Editing a nanobody against an archaeal ArnR1-like protein

The target is an archaeal ArnR1-like winged helix-turn-helix domain-containing protein.

Target sequence: MEKARNNRKGVVYNTKILKMGWRTRRQIIIEILRILNREKRGLRITRLMRKVGVNFLMLKPYLKELISLELVEKRPYREAYRLFITSKGQEVNHHFFITDSIEREFGLILYK

Starting nanobody, numbered sequentially along the chain: EVQLVESGGGLVQAGGSLRLSCVASGITSSSSLRAWYRQPPGNERDWVATIFRRNTEYADSVKGRFTVSRDNAKNTLYLQMNSLEPEDTATYYCWDGPSKIWGQGTLVTVSS

Structure prediction before any mutation:
């Protein structure tokens, strides 16, 4: 790992992270929005953790930022809450889909 | 000015199929981002599928059953719906990404 120093913070907490390899902050945000966009009934944080493949300590700052930007919102459900993508978040997700489509059209494989 | 008109909705029994059409008129791009949404009775509008150029993306609840396509010569977006379930009952809307214009909707009712 030529530039991958031993101090990398991308600690792998489950098999889904290993399957996808190391991810940048941008990639994790894209995955969160895409997953929430597909889940119309919203997701509890534990299920989002499993689908993204990160633990709570890693996911928490992403959720805080996305909620502050009004891209994601919490809705009460029983004794907890579920996470939903907002209309603004869907717009951002559409832009990510366009970029991904163009990259694939030109054969750019940025992750395997 | 962009205008979108959906058609093809109706009553269908569970397990059946239906094809929706969305004809666009006005100043449009044949490679623009287009999407299908649906609004179940008494609920918020949910994203169903998106198409940009040759790339498509689907909500998890419809993946494998629904197919979005378009005919650029007719400026028409299609939604092929197979293996319909009562939960698919909704008003289906066509959306144009660049203009952010919605169609008027077409009602799909799936009976048991």
């Amino acid at each position: 790992m030529e530039k991958a120093r031993n101090n990398r913070k991308g600690v792998v907490y489950n098999t889904k992270i290993l399957k996808m390899g190391w991810r940048t902050r941008r990639q994790i945000i894209i995955e969160i929005l895409r997953i929430l966009n597909r889940e119309k009934r919203g997701l509890r944080i534990t299920r989002l953790m499993r689908k993204v493949g990160v633990n709570f300590l890693m996911l928490k700052p992403y959720l805080k930022e996305l909620i502050s930007l009004e891209l994601v919102e919490k809705r009460p459900y029983r004794e907890a809450y579920r996470l939903f993508i907002t209309s603004k978040g869907q717009e951002v997700n559409h832009h990510f889909f366009i970029t991904d489509s163009i990259e694939r059209e030109f054969g750019l494989i940025l992750y395997k | 000015e962009v205008q979108l008109v959906e058609s093809g909705g109706g009553l269908v029994q569970a397990g059946g199929s239906l094809r929706l059409s969305c004809v666009a008129s006005g100043i449009t791009s044949s490679s623009s981002l287009r999407a299908w949404y649906r609004q179940p009775p008494g609920n918020e509008r949910d994203w169903v599928a998106t198409i940009f150029r040759r790339n498509t993306e689907y909500a998890d609840s419809v993946k494998g059953r629904f197919t979005v396509s378009r005919d650029n010569a007719k400026n028409t977006l299609y939604l092929q719906m197979n293996s319909l379930e009562p939960e698919d009952t909704a008003t289906y809307y066509c959306w144009d990404g660049p203009s952010k214009i919605w169609g008027q909707g077409t009602l799909v009712t799936v009976s048991s």

All structures and binding effects here are computed rather than measured, and they may be mistaken.

The first variant makes F52V and R53I in the nanobody's CDR2, and it is predicted to bind worse than the start. The original F52 lies against target F97, I98, S101 and I102, while R53 forms a salt bridge with target E105. The variant has no reliable placement, but shrinking the ring to a valine and removing the charge could each be costly.

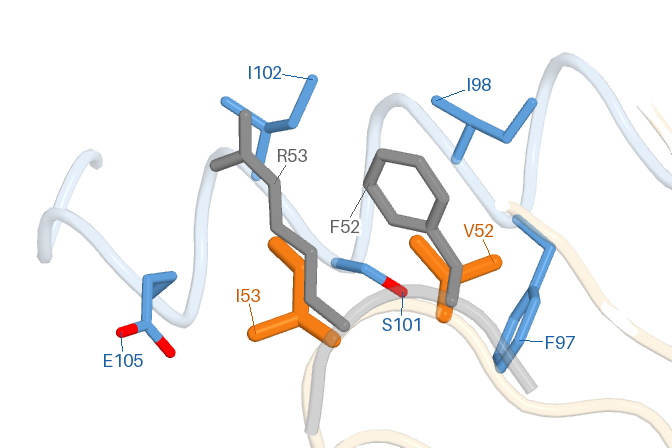
F52V and R53I with target F97, I98, S101, I102 and E105, showing old side chains in gray, new ones in orange and target residues in blue. The close-ups each come from a single predicted structure, whose polar contacts are dashed; a bond that most other predictions lack is treated as absent in the text.

With I51Y and T56F, also in CDR2, the nanobody is less likely to bind, by the model. Both original residues only graze target F97, so there is little direct contact to lose. The new rings cannot be located with confidence, and the contacts leave the decline unexplained.

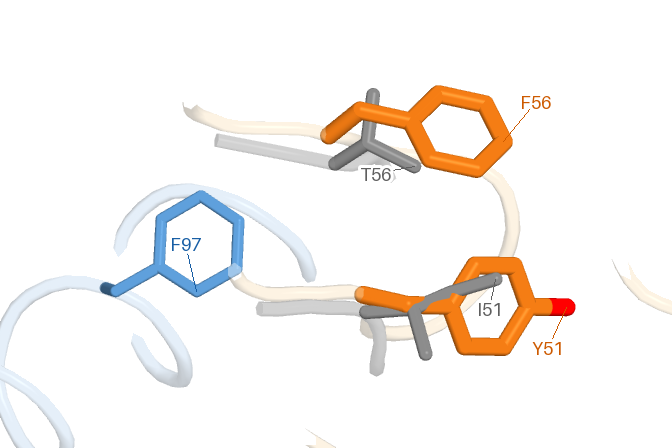
I51Y and T56F beside target F97.

Pairing L33R in CDR1 with T56H gives worse predicted binding. L33 rests against target H94, F97 and I98, whereas T56 is peripheral. The modelled complex is uncertain, but a charged arginine would plausibly be a poor replacement for leucine on this largely nonpolar patch.

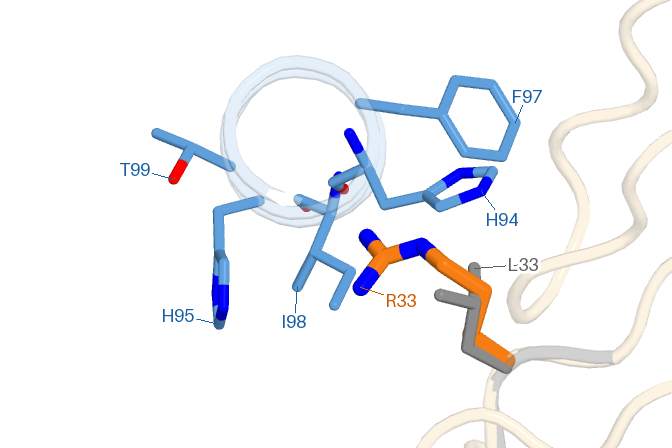
L33R laid onto the earlier design's pose, with target H94, H95, F97, I98 and T99.

A variant carrying T50I and R53S in CDR2 is predicted to bind worse. T50 sits against target F97, where isoleucine would need more room, and serine cannot reproduce the salt bridge from R53 to target E105. Either could matter, and there is no dependable structure to decide between them.

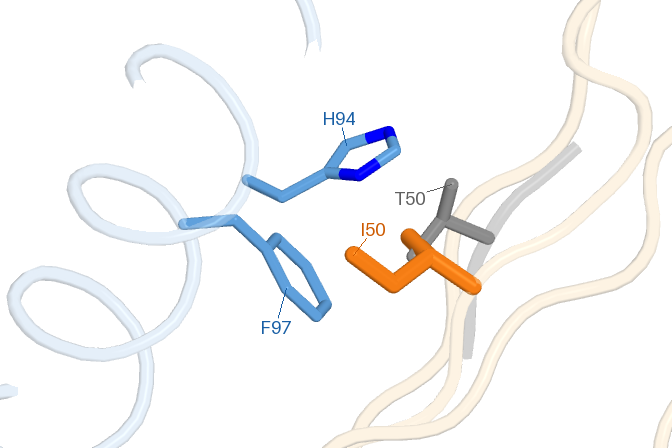
T50I with target H94 and F97.

Combining T50F with the CDR3 edit K100R makes binding less likely, by the model. K100 pairs with target E91, and arginine at least preserves the necessary charge. Phenylalanine at 50 is the more drastic change and may crowd target F97, though the variant's position is too uncertain to show this.

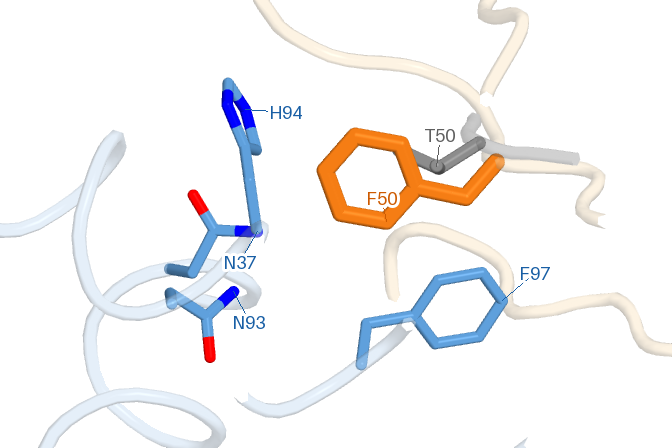
T50F among target N37, N93, H94 and F97.

The CDR2 edits N55E and E57Y are predicted to weaken binding. In the start, N55 touches target S101, while E57 lies against target F97 and forms a salt bridge with target R34. Tyrosine gives up that charge pairing, a possible cause, but no trustworthy arrangement emerges for either new side chain.

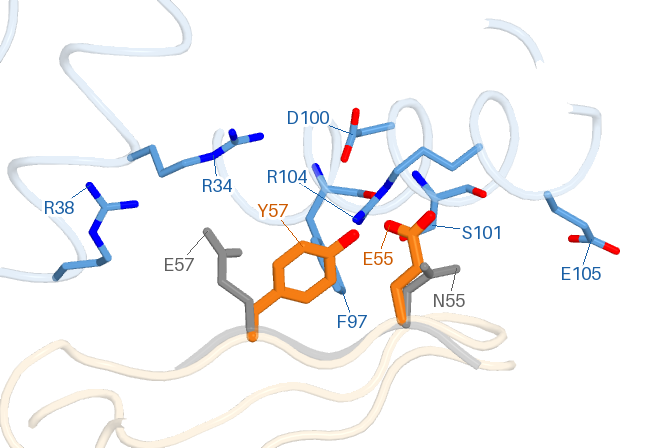
N55E and E57Y laid onto the earlier design's pose, with target residues including R34, R38, F97, S101 and R104.

At the same positions, N55Y with E57M is also predicted to bind worse. The new contacts are unresolved, but methionine is neutral and cannot supply the salt bridge to target R34. This variant and the previous one both remove the acid at 57, which suggests that it matters, although each also alters 55.

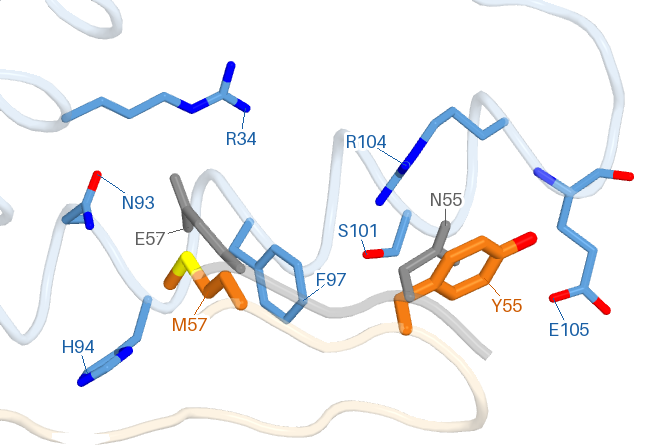
N55Y and E57M with target residues including R34, F97, S101, R104 and E105.

T56Y and A59D, both in CDR2, leave predicted binding about the same. Tyrosine skims target F97 just as threonine does. A59 lightly touches target K40, and the aspartate only brushes target R38 and K40. A close approach between like charges, binder D60 and target E39, disappears without evident benefit. The starting design remains the current lead.

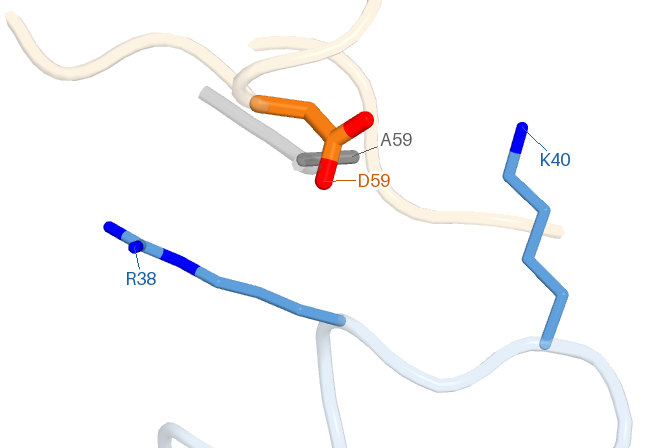
A59D near target R38 and K40.

The variant with L33Y and the CDR2 edit Y58K is less likely to bind, by the model. Tyrosine may be too bulky for the place leucine occupies against target H94, F97 and I98. Y58 just reaches target R38, so lysine could bring two positive charges together. Without a reliable complex, both ideas remain inferences.

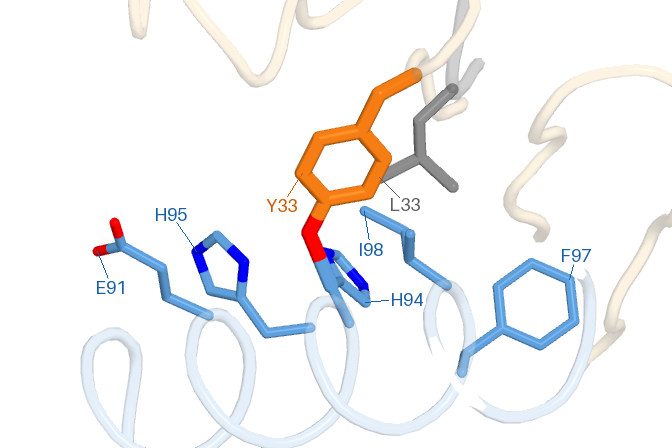
L33Y with target E91, H94, H95, F97 and I98.

F52L together with T56A is predicted to bind worse. T56 makes little contact, so suspicion falls on the loss of the F52 ring. Leucine is still hydrophobic, but it may cover the target helix from F97 to I102 less well. The model does not settle how this variant sits.

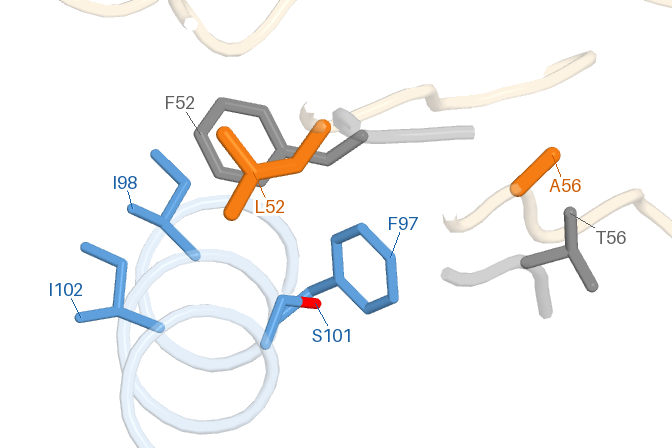
F52L and T56A with target F97, I98, S101 and I102.

E57Y appears again, now with A59V, and predicted binding is worse. A59 is only at the fringe of target K40, whereas replacing E57 again removes the partner of target R34. The geometry is doubtful, but two setbacks with different companion edits suggest that tyrosine suits 57 poorly.

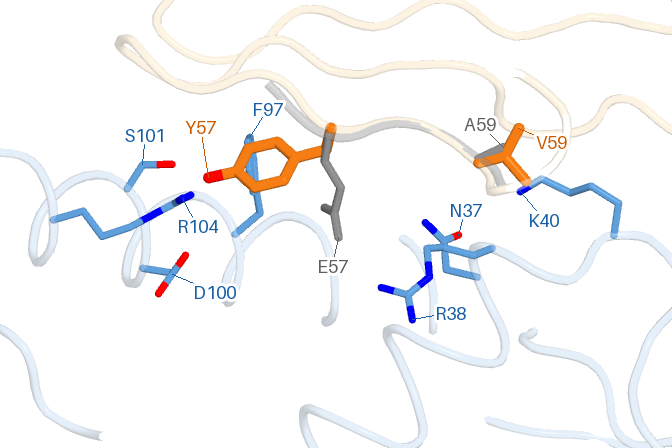
E57Y and A59V laid onto the earlier design's pose, with target residues including R38, K40 and F97.

With R53H and A59F, the nanobody is less likely to bind, by the model. Histidine is shorter than arginine and mostly neutral, so it probably cannot sustain the salt bridge to target E105. Phenylalanine adds nonpolar bulk near the charged target K40. Neither new residue can be placed securely.

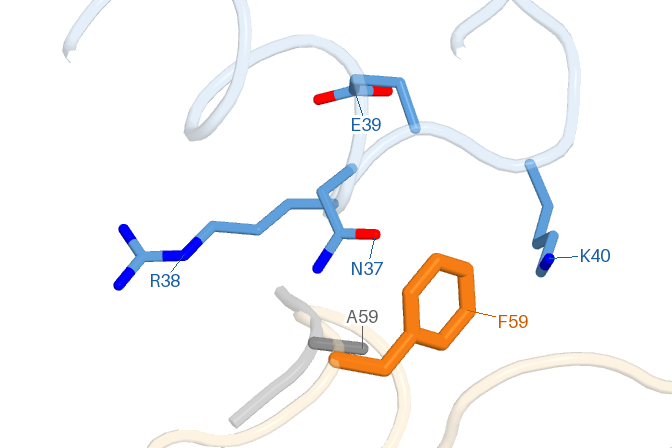
A59F beside target N37, R38, E39 and K40.

T50A with the CDR3 edit G97H is predicted to bind better. Alanine keeps the contact with target F97 using a smaller, nonpolar side chain. Binder G97 has no consistent partner, whereas the histidine rests against target H95, extending the interface along the helix. Binder D60 also gains a hydrogen bond from its backbone to that of target R38. The added contacts may explain the gain, but the credit cannot be divided between the edits. Both carry forward in what is now the current lead.

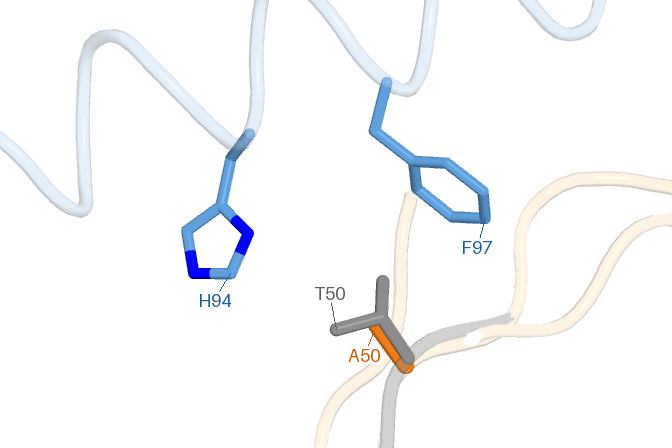
T50A with target H94 and F97.

Adding L33V and A59L to this lead gives a variant predicted to bind far worse. Valine is shorter than leucine and may struggle to reach target H94, F97 and I98. A59 only grazes target R38 in the current lead, so the edit at 33 is the more obvious suspect, though no convincing complex is available to confirm it.

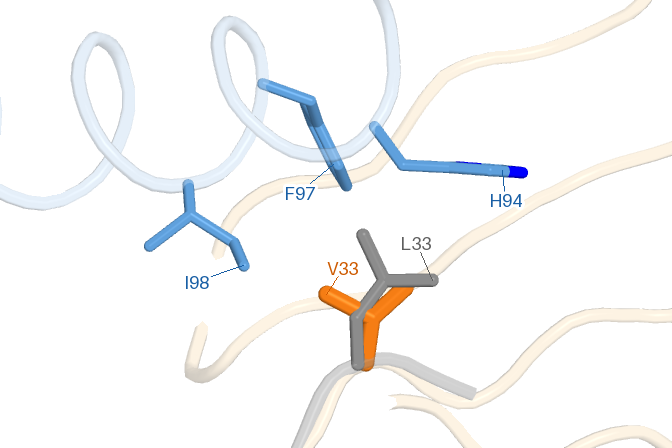
L33V facing target H94, F97 and I98.

F52V with A59E makes binding less likely, by the model. Valine still meets target F97, I98 and S101 but loses I102, consistent with a need for the ring's reach. Glutamate at 59 goes beyond alanine's glancing contact and settles against target K40. Elsewhere, binder E44 loses its salt bridge to target R75 and binder W47 loses contact with target R38. Together these losses appear to outweigh the new contact.

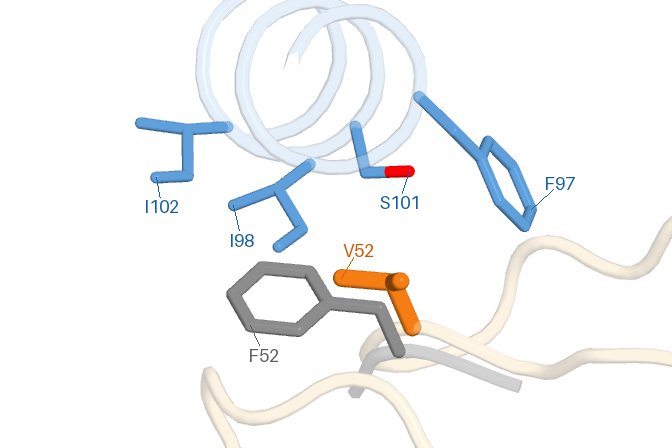
F52V with target F97, I98, S101 and I102.

Predicted binding is far worse with I51T and F52W. Tryptophan may be too large for the place F52 fills against target F97, I98, S101 and I102. I51 scarcely meets the target, but a polar replacement could disturb the nanobody's own packing beneath CDR2. The variant docks too uncertainly to distinguish these possibilities.

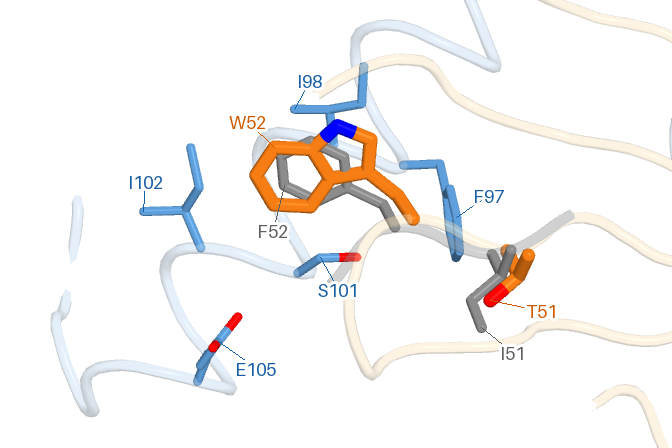
I51T and F52W with target F97, I98, S101, I102 and E105.

The variant carrying N55F and E57D is predicted to bind far better. Before the edits, N55 touches target F97 and S101 and forms a hydrogen bond with target R104. Phenylalanine gives up that bond but lies across target F97, S101, R104 and E105. Arginine and glutamate have nonpolar stems, which may explain why a ring suits this apparently polar surface.

At 57, glutamate forms salt bridges with both target R34 and R38. The shorter aspartate keeps only the R38 bridge and still touches target F97, while binder A50 loses its contact with that ring. Broader packing with the negative charge preserved plausibly outweighs the losses, although neither edit is tested alone. This variant becomes the current lead.

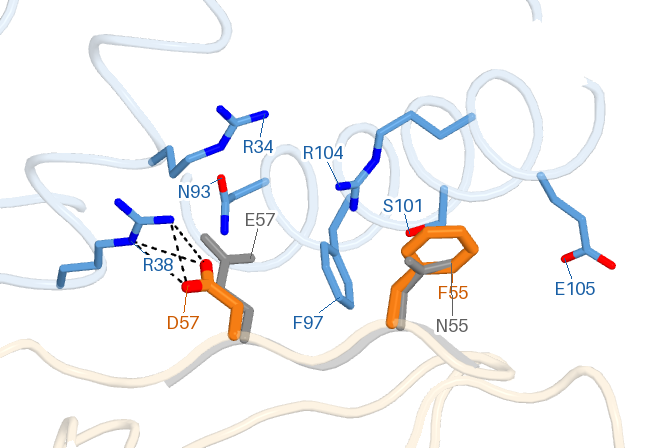
N55F and E57D with target residues including R34, R38, F97, S101, R104 and E105.

L33H and F55K make the nanobody far less likely to bind, by the model. Histidine keeps leucine's neighbors, target H94, F97 and I98, but offers them a more polar surface. Lysine retains contact with target F97 and S101, loses the packing against R104 and E105, and puts its positive charge near R104. Repulsion and poorer hydrophobic matching could both contribute.

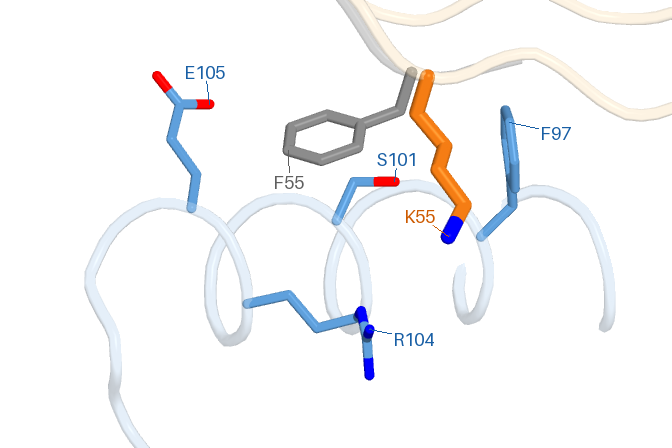
F55K with target F97, S101, R104 and E105.

F52Y combined with the reversion H97G is predicted to bind worse. Tyrosine touches the same target residues as phenylalanine, while glycine gives up the contact with target H95. Binder A50 regains its contact with target F97, evidently without making up the difference. The result fits a useful role for binder H97, though the added hydroxyl at 52 may carry its own cost.

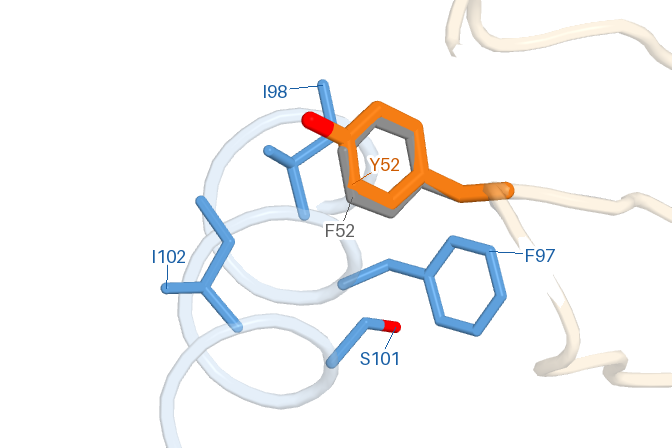
F52Y with target F97, I98, S101 and I102.

The best design overall carries T50A, N55F, E57D and G97H. It is predicted to bind far better than the start, with moderate confidence in the modelled interface.

Final sequence: EVQLVESGGGLVQAGGSLRLSCVASGITSSSSLRAWYRQPPGNERDWVAAIFRRFTDYADSVKGRFTVSRDNAKNTLYLQMNSLEPEDTATYYCWDHPSKIWGQGTLVTVSS

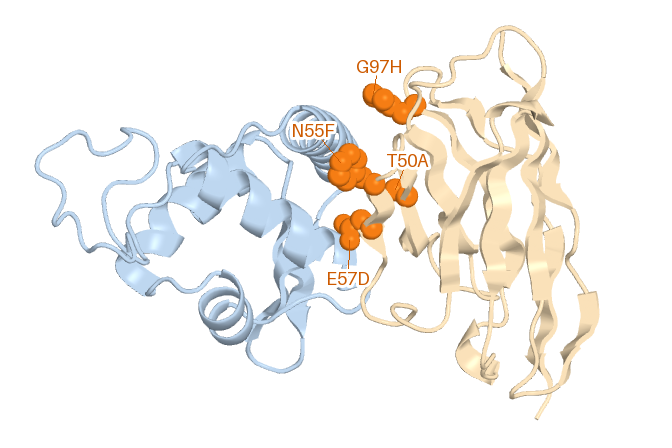
The whole final complex, with the target pale blue, the binder pale orange and the side chains that differ from the start as orange spheres.

The predictions favor a binder that covers the target helix from H94 to E105 with well-fitted hydrophobic side chains. Binder L33 meets target H94, F97 and I98, binder F52 continues to S101 and I102, and binder F55 reaches R104 and E105. Binder Y37 and W95 also engage target H94. A small alanine at binder position 50 and a histidine at 97, facing target H95, are favored as a pair.

Around this core, the favored design matches the target's charges: binder D57 pairs with target R38, binder E44 with target R75, and binder K100 with target E91. Framework residues D46, W47 and D60 hold the target stretch from N37 to K40.

The predictions argue against replacing binder L33, F52 or R53, enlarging residue 50, removing the acid at 57, or placing a positive charge at 55 beside target R104. Edits at the peripheral binder positions 51, 56, 58 and 59 bring no evident gain. Because every variant carries two edits, these preferences are inferred from pairs, but together they favor keeping leucine at 33 and phenylalanine at 52, and combining phenylalanine at 55 with aspartate at 57.